# Side-chain changes in an antibody Fv modelled against a Shewanella STAS domain-containing protein

## Sequences and site

Target, a STAS domain-containing protein from Shewanella: MTQSPIRLASELTIRNIQQVHHDIAEQLTASDTLCIDASQLTRVDTSGAQLLYFLHHYCQTHHHAIEWTPPAEEVEHTLAELGLDATQIFALAQERIQE

Starting Fv, heavy and light variable domains: VH: EVQLVESGGGLVQPGGSLRLSCAASGFTFSNYHMNWVRQAPGKGLEWVGEIFTKPSKYTTHYAESVKGRFTISRDDSKNSLYLQMNSLKTEDTAVYYCARGIHPFLDLFSDSGGIDPWGQGTTVTVSS VL: DIVMTQTPLSLSVTPGQPASISCKSSQSLQLYNGRYFLNWVLQKPGQSPQRLIYEGSYRASGVPDRFSGSGSGTDFTLKISRVEAEDVGVYYCMQYDPPTTFGQGTKLEIK

Structure prediction before any mutation:
């Protein structure tokens, strides 16, 4: 069953990461598929990048389906600079999120 | 009050079978991963296995020492966790604890992480 | 599996004195925002284990402030600033990014 997506704001940083985490946890417990709309997201700090990485890790290790509307390219570049692979994290977001 | 109460322990011969139960109360059982952890006499804690929630397909994982012999299951409608133990060996003798798993991405209240709470345990003795 | 190694395995402390227990993991336990997949757990004589510290450094509800957790990456420390008689038991570090693994335990006794 598809739920309304969690809509990320323009940034994912230390300032808002606790609320974003709470929203994710709520959907992970309530729904078979986590849906996140990151289309407005343009900026992540190190905390935001770590959250994205460990969300990806959690969903893989716990067999939880996740669907993305992908973020702006700035976010992909920021993740790459931190040594993270945006194509893995967003799971071919441009091609697979839209079944 | 959050409570976990194990039952079903006892004396069994090597090669035998035993089923443990854990009754949960005071929290929404279906939202949490659940664990079995055991402690042999005079020894430290050893993780036995876990079972995830429905959104995670009720996936189970086991320690190598019990894989193929033990089966974890849950019944969310009865707030109950189970451990089916087959082909028991003397080294399976232990106190078995039921314990709630709290993963950071499942914690709705941000005061958690890890395994909490633990039950009081039930004793399994495998002896000829 | 992530191996958790505790030192020392036994500790004898005069009441009122500090105690320190080290825990090392075979892989990084880093989560996000300075948090880690690490618990410290105390098992008092004759009792079930109870959580003292979660995510590396956060005290569980009801745990006295003489207990503190610190560390990062693979190296973690539990400190007791002034040991009391009620602190006797076995202390375990454990990691909880599945599958869960435990340290060997550190038995704390009063001299």
């Amino acid at each position: 069953m598809t739920q309304s997506p969690i809509r990320l704001a323009s940034e994912l940083t230390i300032r808002n990461i606790q609320q974003v985490h709470h929203d994710i946890a709520e959907q992970l417990t309530a729904s078979d598929t986590l849906c996140i709309d990151a289309s407005q997201l343009t900026r992540v700090d190190t905390s935001g990048a770590q959250l994205l990485y460990f969300l990806h890790h959690y969903c893989q290790t716990h067999h939880h389906a996740i669907e993305w509307t992908p973020p702006a390219e700035e976010v992909e570049h920021t993740l790459a600079e931190l040594g993270l692979d945006a194509t893995q994290i967003f799971a071919l977001a441009q091609e697979r999120i839209q079944e | 009050e959050v409570q976990l109460v194990e039952s079903g322990g006892g004396l069994v011969q090597p090669g035998g079978s035993l089923r443990l139960s854990c009754a949960a109360s005071g929290f929404t059982f279906s939202n949490y991963h659940m664990n079995w952890v055991r402690q042999a006499p005079g020894k430290g804690l050893e993780w036995v296995g876990e079972i995830f929630t429905k959104p995670s397909k009720y996936t189970t994982h086991y320690a190598e020492s019990v894989k193929g012999r033990f089966t974890i299951s849950r019944d969310d409608s009865k707030n109950s966790l189970y451990l089916q133990m087959n082909s028991l060996k003397t080294e399976d003798t232990a106190v078995y604890y039921c314990a709630r798993g709290i993963h950071p991405f499942l914690d709705l209240f941000s005061d958690s992480g890890g395994i909490d709470p633990w039950g009081q345990g039930t004793t399994v003795t495998v002896s000829s | 599996d992530i191996v958790m190694t505790q030192t020392p395995l036994s500790l004898s402390v005069t009441p009122g004195q500090p105690a320190s227990i080290s825990c090392k993991s075979s892989q990084s336990l880093q989560l996000y925002n300075g948090r880690y997949f690490l618990n410290w757990v105390l098992q008092k004589p004759g009792q079930s284990p109870q959580r003292l510290i979660y995510e590396g450094s956060y005290r569980a509800s009801g745990v006295p402030d003489r207990f503190s957790g610190s560390g990062s990456g693979t190296d973690f420390t539990l400190k007791i600033s002034r040991v009391e008689a009620e602190d006797v038991g076995v202390y375990y570090c454990m990691q909880y990014d599945p599958p869960t693994t435990f340290g060997q335990g550190t038995k704390l006794e009063i001299k």

The site was a largely helical surface on which target Leu28, Leu51, Phe54, Leu55 and Tyr58 formed a hydrophobic patch beside His21. In the starting design, heavy Phe105 lay against all of these residues, while light Tyr32 and the backbone of heavy Pro104 hydrogen-bonded to target His21. Heavy CDR-H1 and CDR-H2, with light CDR-L3, met a polar rim comprising target His57, His62, His63 and His64.

All structures were computed, and the binding outcomes came from assessing those modelled interfaces rather than from measurement. Antibody residues are labelled heavy or light and numbered sequentially along each chain.

## The histidine rim and hydrophobic patch

In step 1, heavy Pro55Ser (CDR-H2) and His103Val (CDR-H3) gave a much poorer predicted binder than the starting design, which remained the running best. The proline had rested against target His64 and the histidine against target Tyr58. No reliable pose emerged, so new contacts could not be assigned. A looser loop or the loss of ring packing may have contributed.

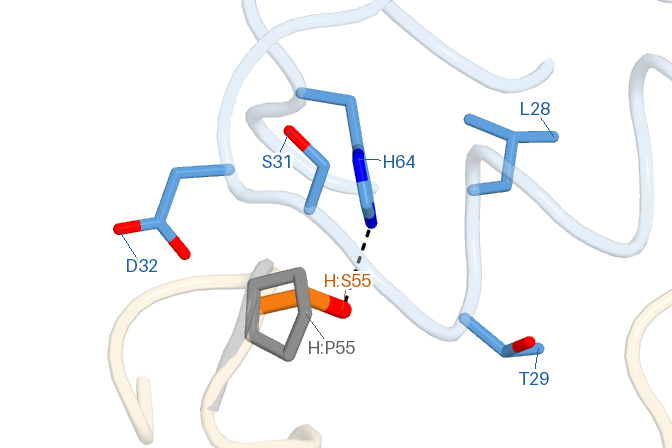
Heavy Pro55Ser near target Leu28, Thr29 and His64, with the old side chain in gray, the new in orange and target residues in blue. Dashes in these pictures mark polar contacts in a single prediction; only those that persist from model to model count as bonds in the text.

Step 2 paired heavy Ser56Asp (CDR-H2) with Leu108Ile (CDR-H3), and predicted binding was greatly reduced. The serine had hydrogen-bonded to the backbone of target His62, whereas the leucine only grazed target His22. Aspartate cannot donate a hydrogen bond as serine can, a possible explanation that the uncertain model could not confirm.

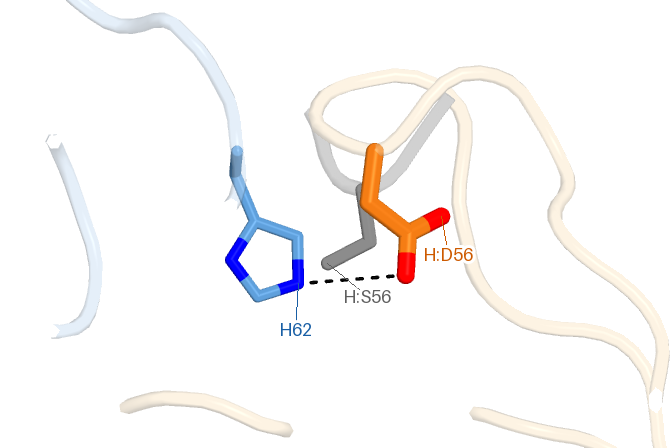
Heavy Ser56Asp beside target His62, with the old binder overlaid on the new pose.

Heavy Phe52His (CDR-H2), heavy Pro104His (CDR-H3) and light Pro98Tyr (CDR-L3) were together predicted to be strongly deleterious in step 3. Heavy Phe52 and light Pro98 had both contacted target His62, and heavy Pro104 had made the backbone bond to target His21. The variant could not be placed with confidence, perhaps because replacing the prolines altered both loops.

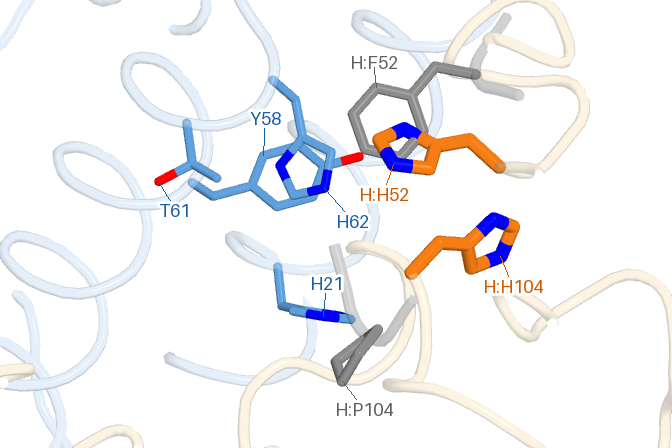
Heavy Phe52His and Pro104His with target His21, Tyr58, Thr61 and His62.

Step 4 introduced heavy Ser56Phe, heavy Leu106Val (CDR-H3) and light Leu31His (CDR-L1), yielding a far poorer predicted binder. These changes removed the hydroxyl near target His62, shortened a residue at the patch's edge, and put a polar ring where leucine had met target Phe54. Without a dependable pose, their effects could not be separated.

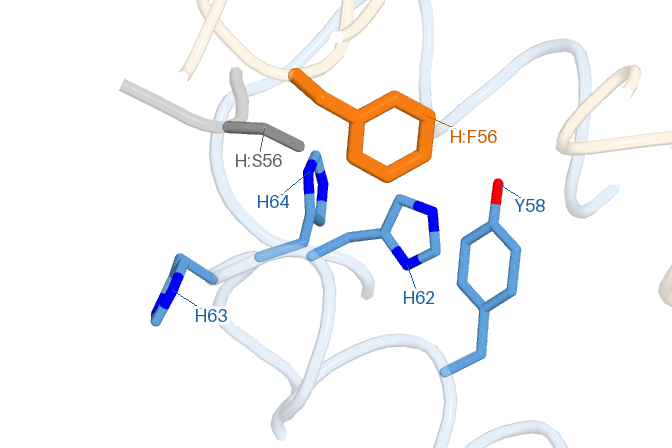
Heavy Ser56Phe near target Tyr58, His62, His63 and His64.

With heavy Phe52Tyr, Ser56Gln and Phe105Val in step 5, predicted binding fell sharply. The first two enlarged side chains facing target His62, and the third removed the CDR-H3 ring that had spanned the hydrophobic patch. Valine probably could not cover the same surface, although the new arrangement was unresolved.

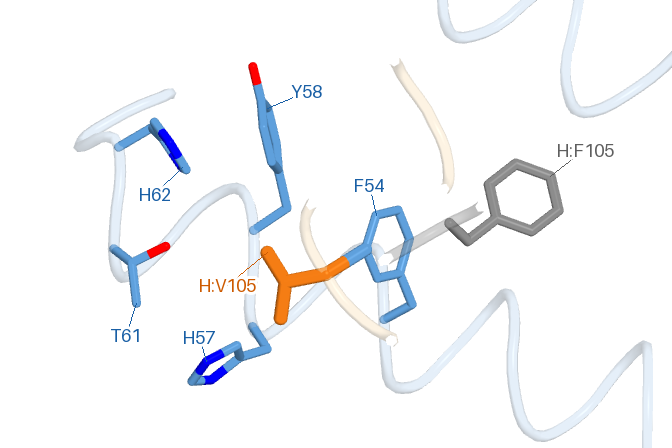
Heavy Phe105Val with target Phe54, His57 and Tyr58, the old binder superimposed on the new pose.

Step 6 combined heavy Leu108Phe and Ser112Asn (CDR-H3) with light Phe37Leu (CDR-L1) and was predicted to be highly deleterious. Of the original residues, only light Phe37 had made substantial contact, against target Phe54. Lost aromatic packing or added bulk at heavy position 108 could explain why no convincing complex was obtained.

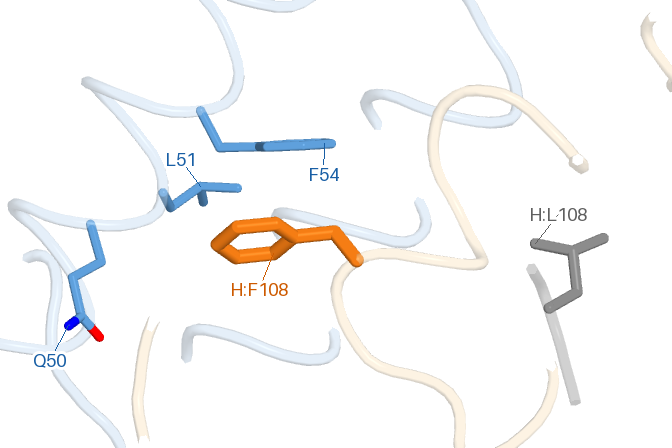
Heavy Leu108Phe near target Gln50, Leu51 and Phe54, with the old binder overlaid on the new pose.

In step 7, heavy Pro55Gly and Asp107Glu (CDR-H3) reduced predicted binding. Glycine traded the proline's packing against target His64 for a backbone hydrogen bond, and neither acidic residue at heavy position 107 held a lasting contact. Heavy His103 gained contact with target His62, but heavy Lys57 lost its bond to the target His63 backbone, and light Tyr32 and Phe37 lost packing against target Ile17 and Phe54, respectively. The losses apparently outweighed the gains.

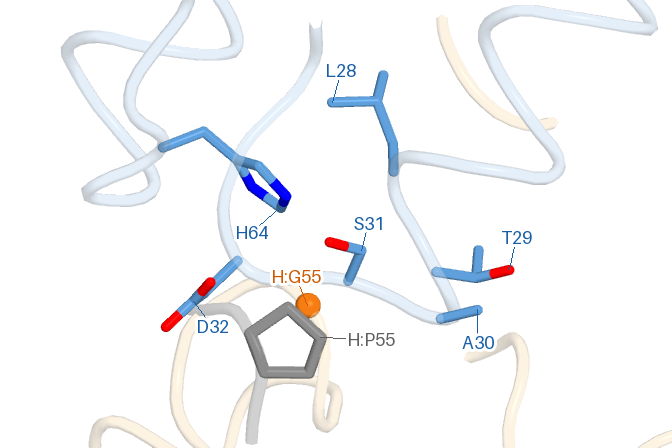
Heavy Pro55Gly beside target Leu28 to Asp32 and His64.

## The light-chain edge near target Gln50

Heavy Ser110Phe (CDR-H3) and light Tyr32Phe (CDR-L1), in step 8, made a much poorer predicted binder. The serine had no persistent partner, while the tyrosine had lain against target Ile17, His21, Gln50 and Leu51. Phenylalanine lacks the hydroxyl available for bonding to target His21, but the pose was unreliable and the bulky heavy-chain change could also have been responsible.

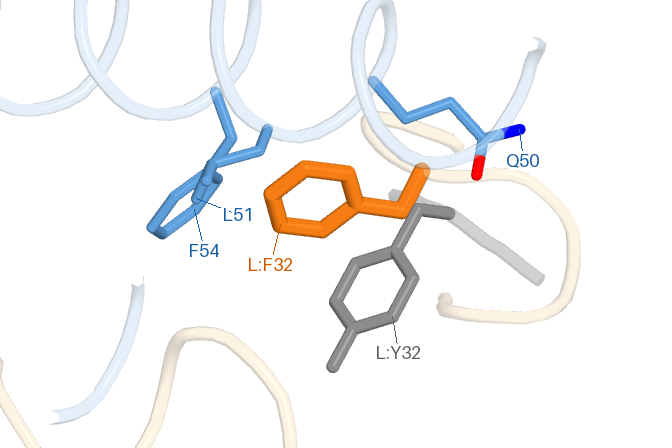
Light Tyr32Phe with target Gln50, Leu51 and Phe54, the old binder superimposed on the new pose.

Step 9 brought together heavy Pro104His, light Tyr32Asn and light Asn33Tyr (CDR-L1), and predicted binding was severely reduced. The first two positions had hydrogen-bonded to target His21. Light Asn33 had touched target Ile14 and bonded through its backbone to target Gln50. Redistributing bulk here plausibly disturbed that network, though no trustworthy pose showed how.

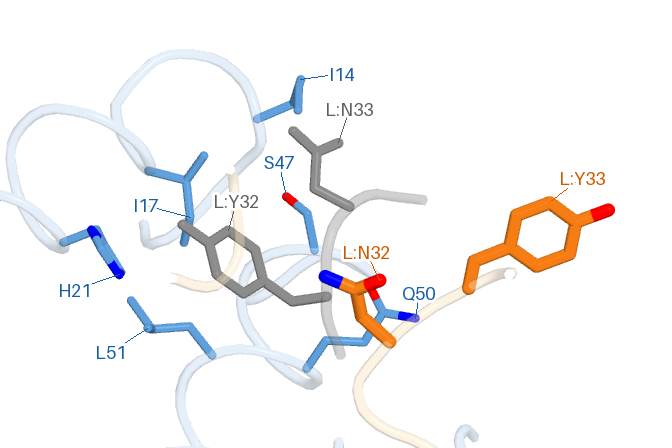
Light Tyr32Asn and Asn33Tyr among target Ile14, Ile17, His21 and Gln50.

In step 10, heavy His103Gln with light Asn33Met was predicted to be strongly deleterious. Flexible side chains replaced those that had met target Tyr58 and Ile14, and the model was too uncertain to reveal a cause. The starting design was still the running best.

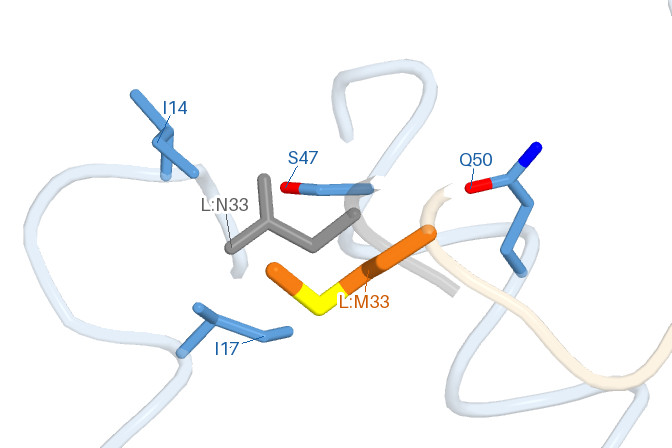
Light Asn33Met near target Ile14, Ile17, Ser47 and Gln50.

## CDR-H3 and its neighbouring loops

Step 11 introduced heavy His33Asp (CDR-H1), His103Asn and Gly114Asn (CDR-H3), and predicted binding was improved. Heavy Asp33 hydrogen-bonded to target His62 where histidine had only packed, consistent with a carboxylate accepting a bond from an imidazole. Heavy Asn103 kept the contact with target Tyr58, and heavy position 114 had no stable contact before or after.

The pose also shifted. Heavy Asn31 reached target Thr29, while heavy Phe105 gained a backbone bond to target His21 and exchanged contact with target Tyr58 for Ala25. At target His63, the bond from heavy Lys57 and the packing of heavy Thr59 were lost. No single change could be credited, and all three were carried into the running best.

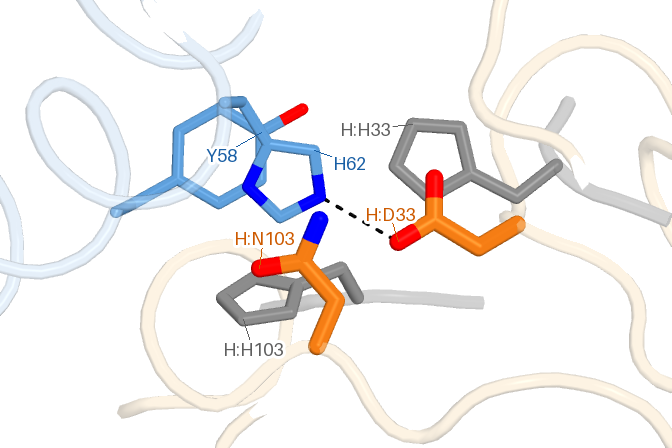
Heavy His103Asn and His33Asp with target Tyr58 and His62.

Heavy Phe109Pro (CDR-H3) and light Pro98Val, in step 12, gave a far poorer predicted binder than the new running best. The phenylalanine had covered target Ile17, Gln18 and His21, and light Pro98 had met target Thr61. Proline at heavy position 109 removed an aromatic surface and constrained the backbone, which may have contributed to the lack of a credible pose.

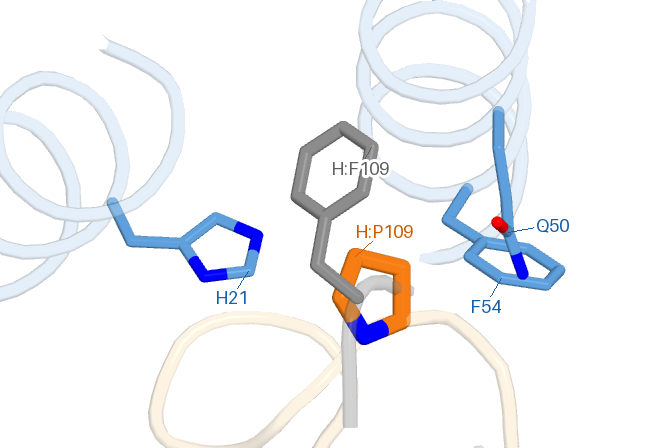
Heavy Phe109Pro near target His21, Gln50 and Phe54, with the old binder overlaid on the new pose.

In step 13, heavy Asp107Glu with light Gly56Ala (CDR-L2) was predicted to be beneficial, and both changes were kept. Neither position engaged the target steadily, before or after. Light Tyr32 gained a hydrogen bond to the backbone of target Leu82 and light Pro98 lost contact with target Thr61, suggesting an indirect effect. Heavy Asp107Glu had also appeared in the poorer step 7 variant, with a different partner and background, so its own contribution remained unknown.

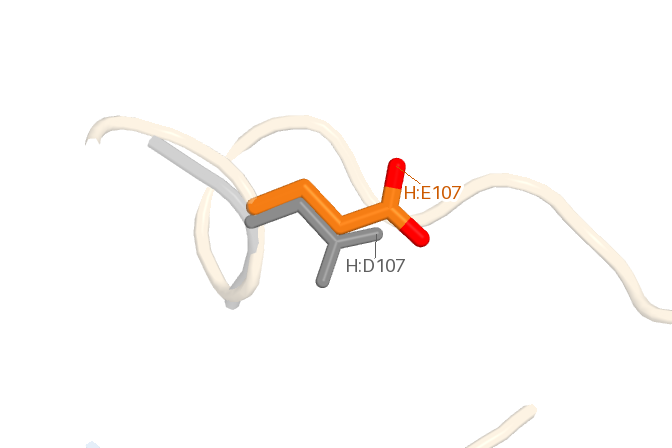
Heavy Asp107Glu, with no target residue near enough to be drawn.

Step 14 combined heavy Asp33Gly, Ser56Phe and Phe105Tyr, and predicted binding dropped steeply, leaving the running best unchanged. The changes removed the carboxylate bonded to target His62, enlarged the serine resting against that histidine, and added a hydroxyl to the ring lying among target Ile24, Leu28, Leu51 and Leu55. Any of these could have been costly, and the variant had no well-defined placement.

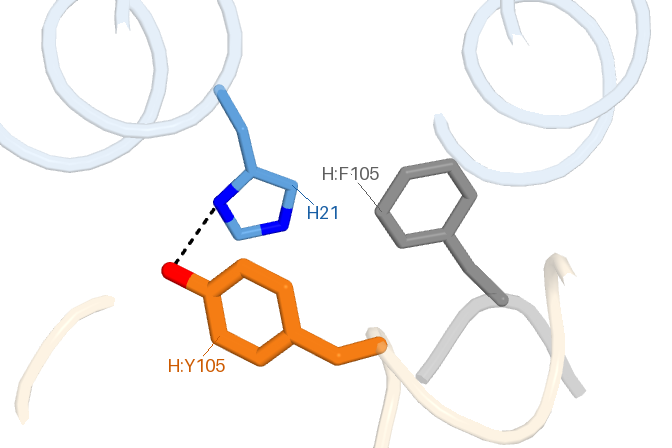
Heavy Phe105Tyr beside target His21, the old binder superimposed on the new pose.

Heavy Asp111Pro (CDR-H3), made alone in step 15, produced a better predicted binder and was retained. Neither residue made a consistent target contact, so the contacts did not explain the result. Proline may have stiffened the loop in a suitable shape, or removing the charge may have helped.

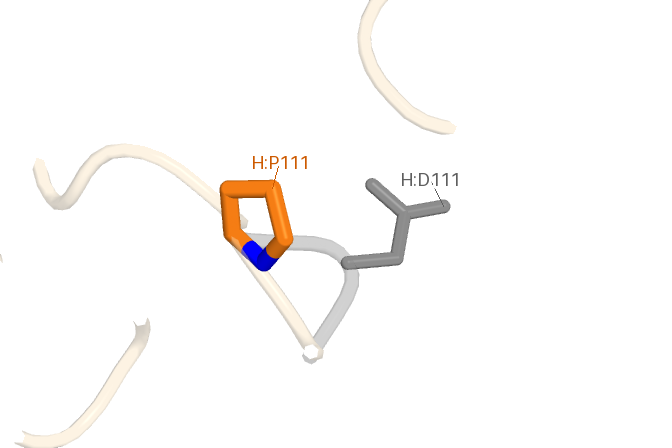
Heavy Asp111Pro, with no target residue within drawing distance.

## The interface as a whole

The best design overall came from step 15: VH: EVQLVESGGGLVQPGGSLRLSCAASGFTFSNYDMNWVRQAPGKGLEWVGEIFTKPSKYTTHYAESVKGRFTISRDDSKNSLYLQMNSLKTEDTAVYYCARGINPFLELFSPSGNIDPWGQGTTVTVSS VL: DIVMTQTPLSLSVTPGQPASISCKSSQSLQLYNGRYFLNWVLQKPGQSPQRLIYEASYRASGVPDRFSGSGSGTDFTLKISRVEAEDVGVYYCMQYDPPTTFGQGTKLEIK

It carried heavy His33Asp, His103Asn, Asp107Glu, Asp111Pro and Gly114Asn, together with light Gly56Ala. It was a far better predicted binder than the starting design, and its interface was modelled with confidence.

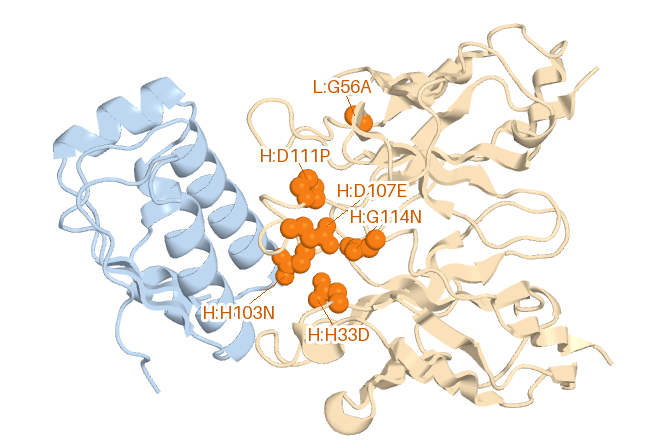
The whole final complex, with the target in pale blue, the binder in pale orange and side chains that differ from the start as orange spheres.

The predictions favored a hydrophobic CDR-H3 across the target helices, with heavy Phe105 on the central patch, Pro104 and Leu108 against target Phe54, Leu106 against target Ala25 and Thr29, and Phe109 beside target Ile17 and His21. Light Leu31 and Tyr32 extended this surface around target Tyr53, combining packing with hydrogen bonds. At the rim, the favored design offered carboxylates to the target histidines, heavy Asp33 to His62 and light Asp97 to His57, and kept aromatic heavy Phe52 and small heavy Ser56 against target His62.

The predictions disfavored variants that enlarged heavy Ser56 or replaced heavy Pro104, Phe105, Phe109 or light Tyr32, although each such change was accompanied by others. They favored preserving these residues while adjusting loop positions that lacked steady target contact, where proline at heavy position 111 was the only change shown to improve predicted binding on its own.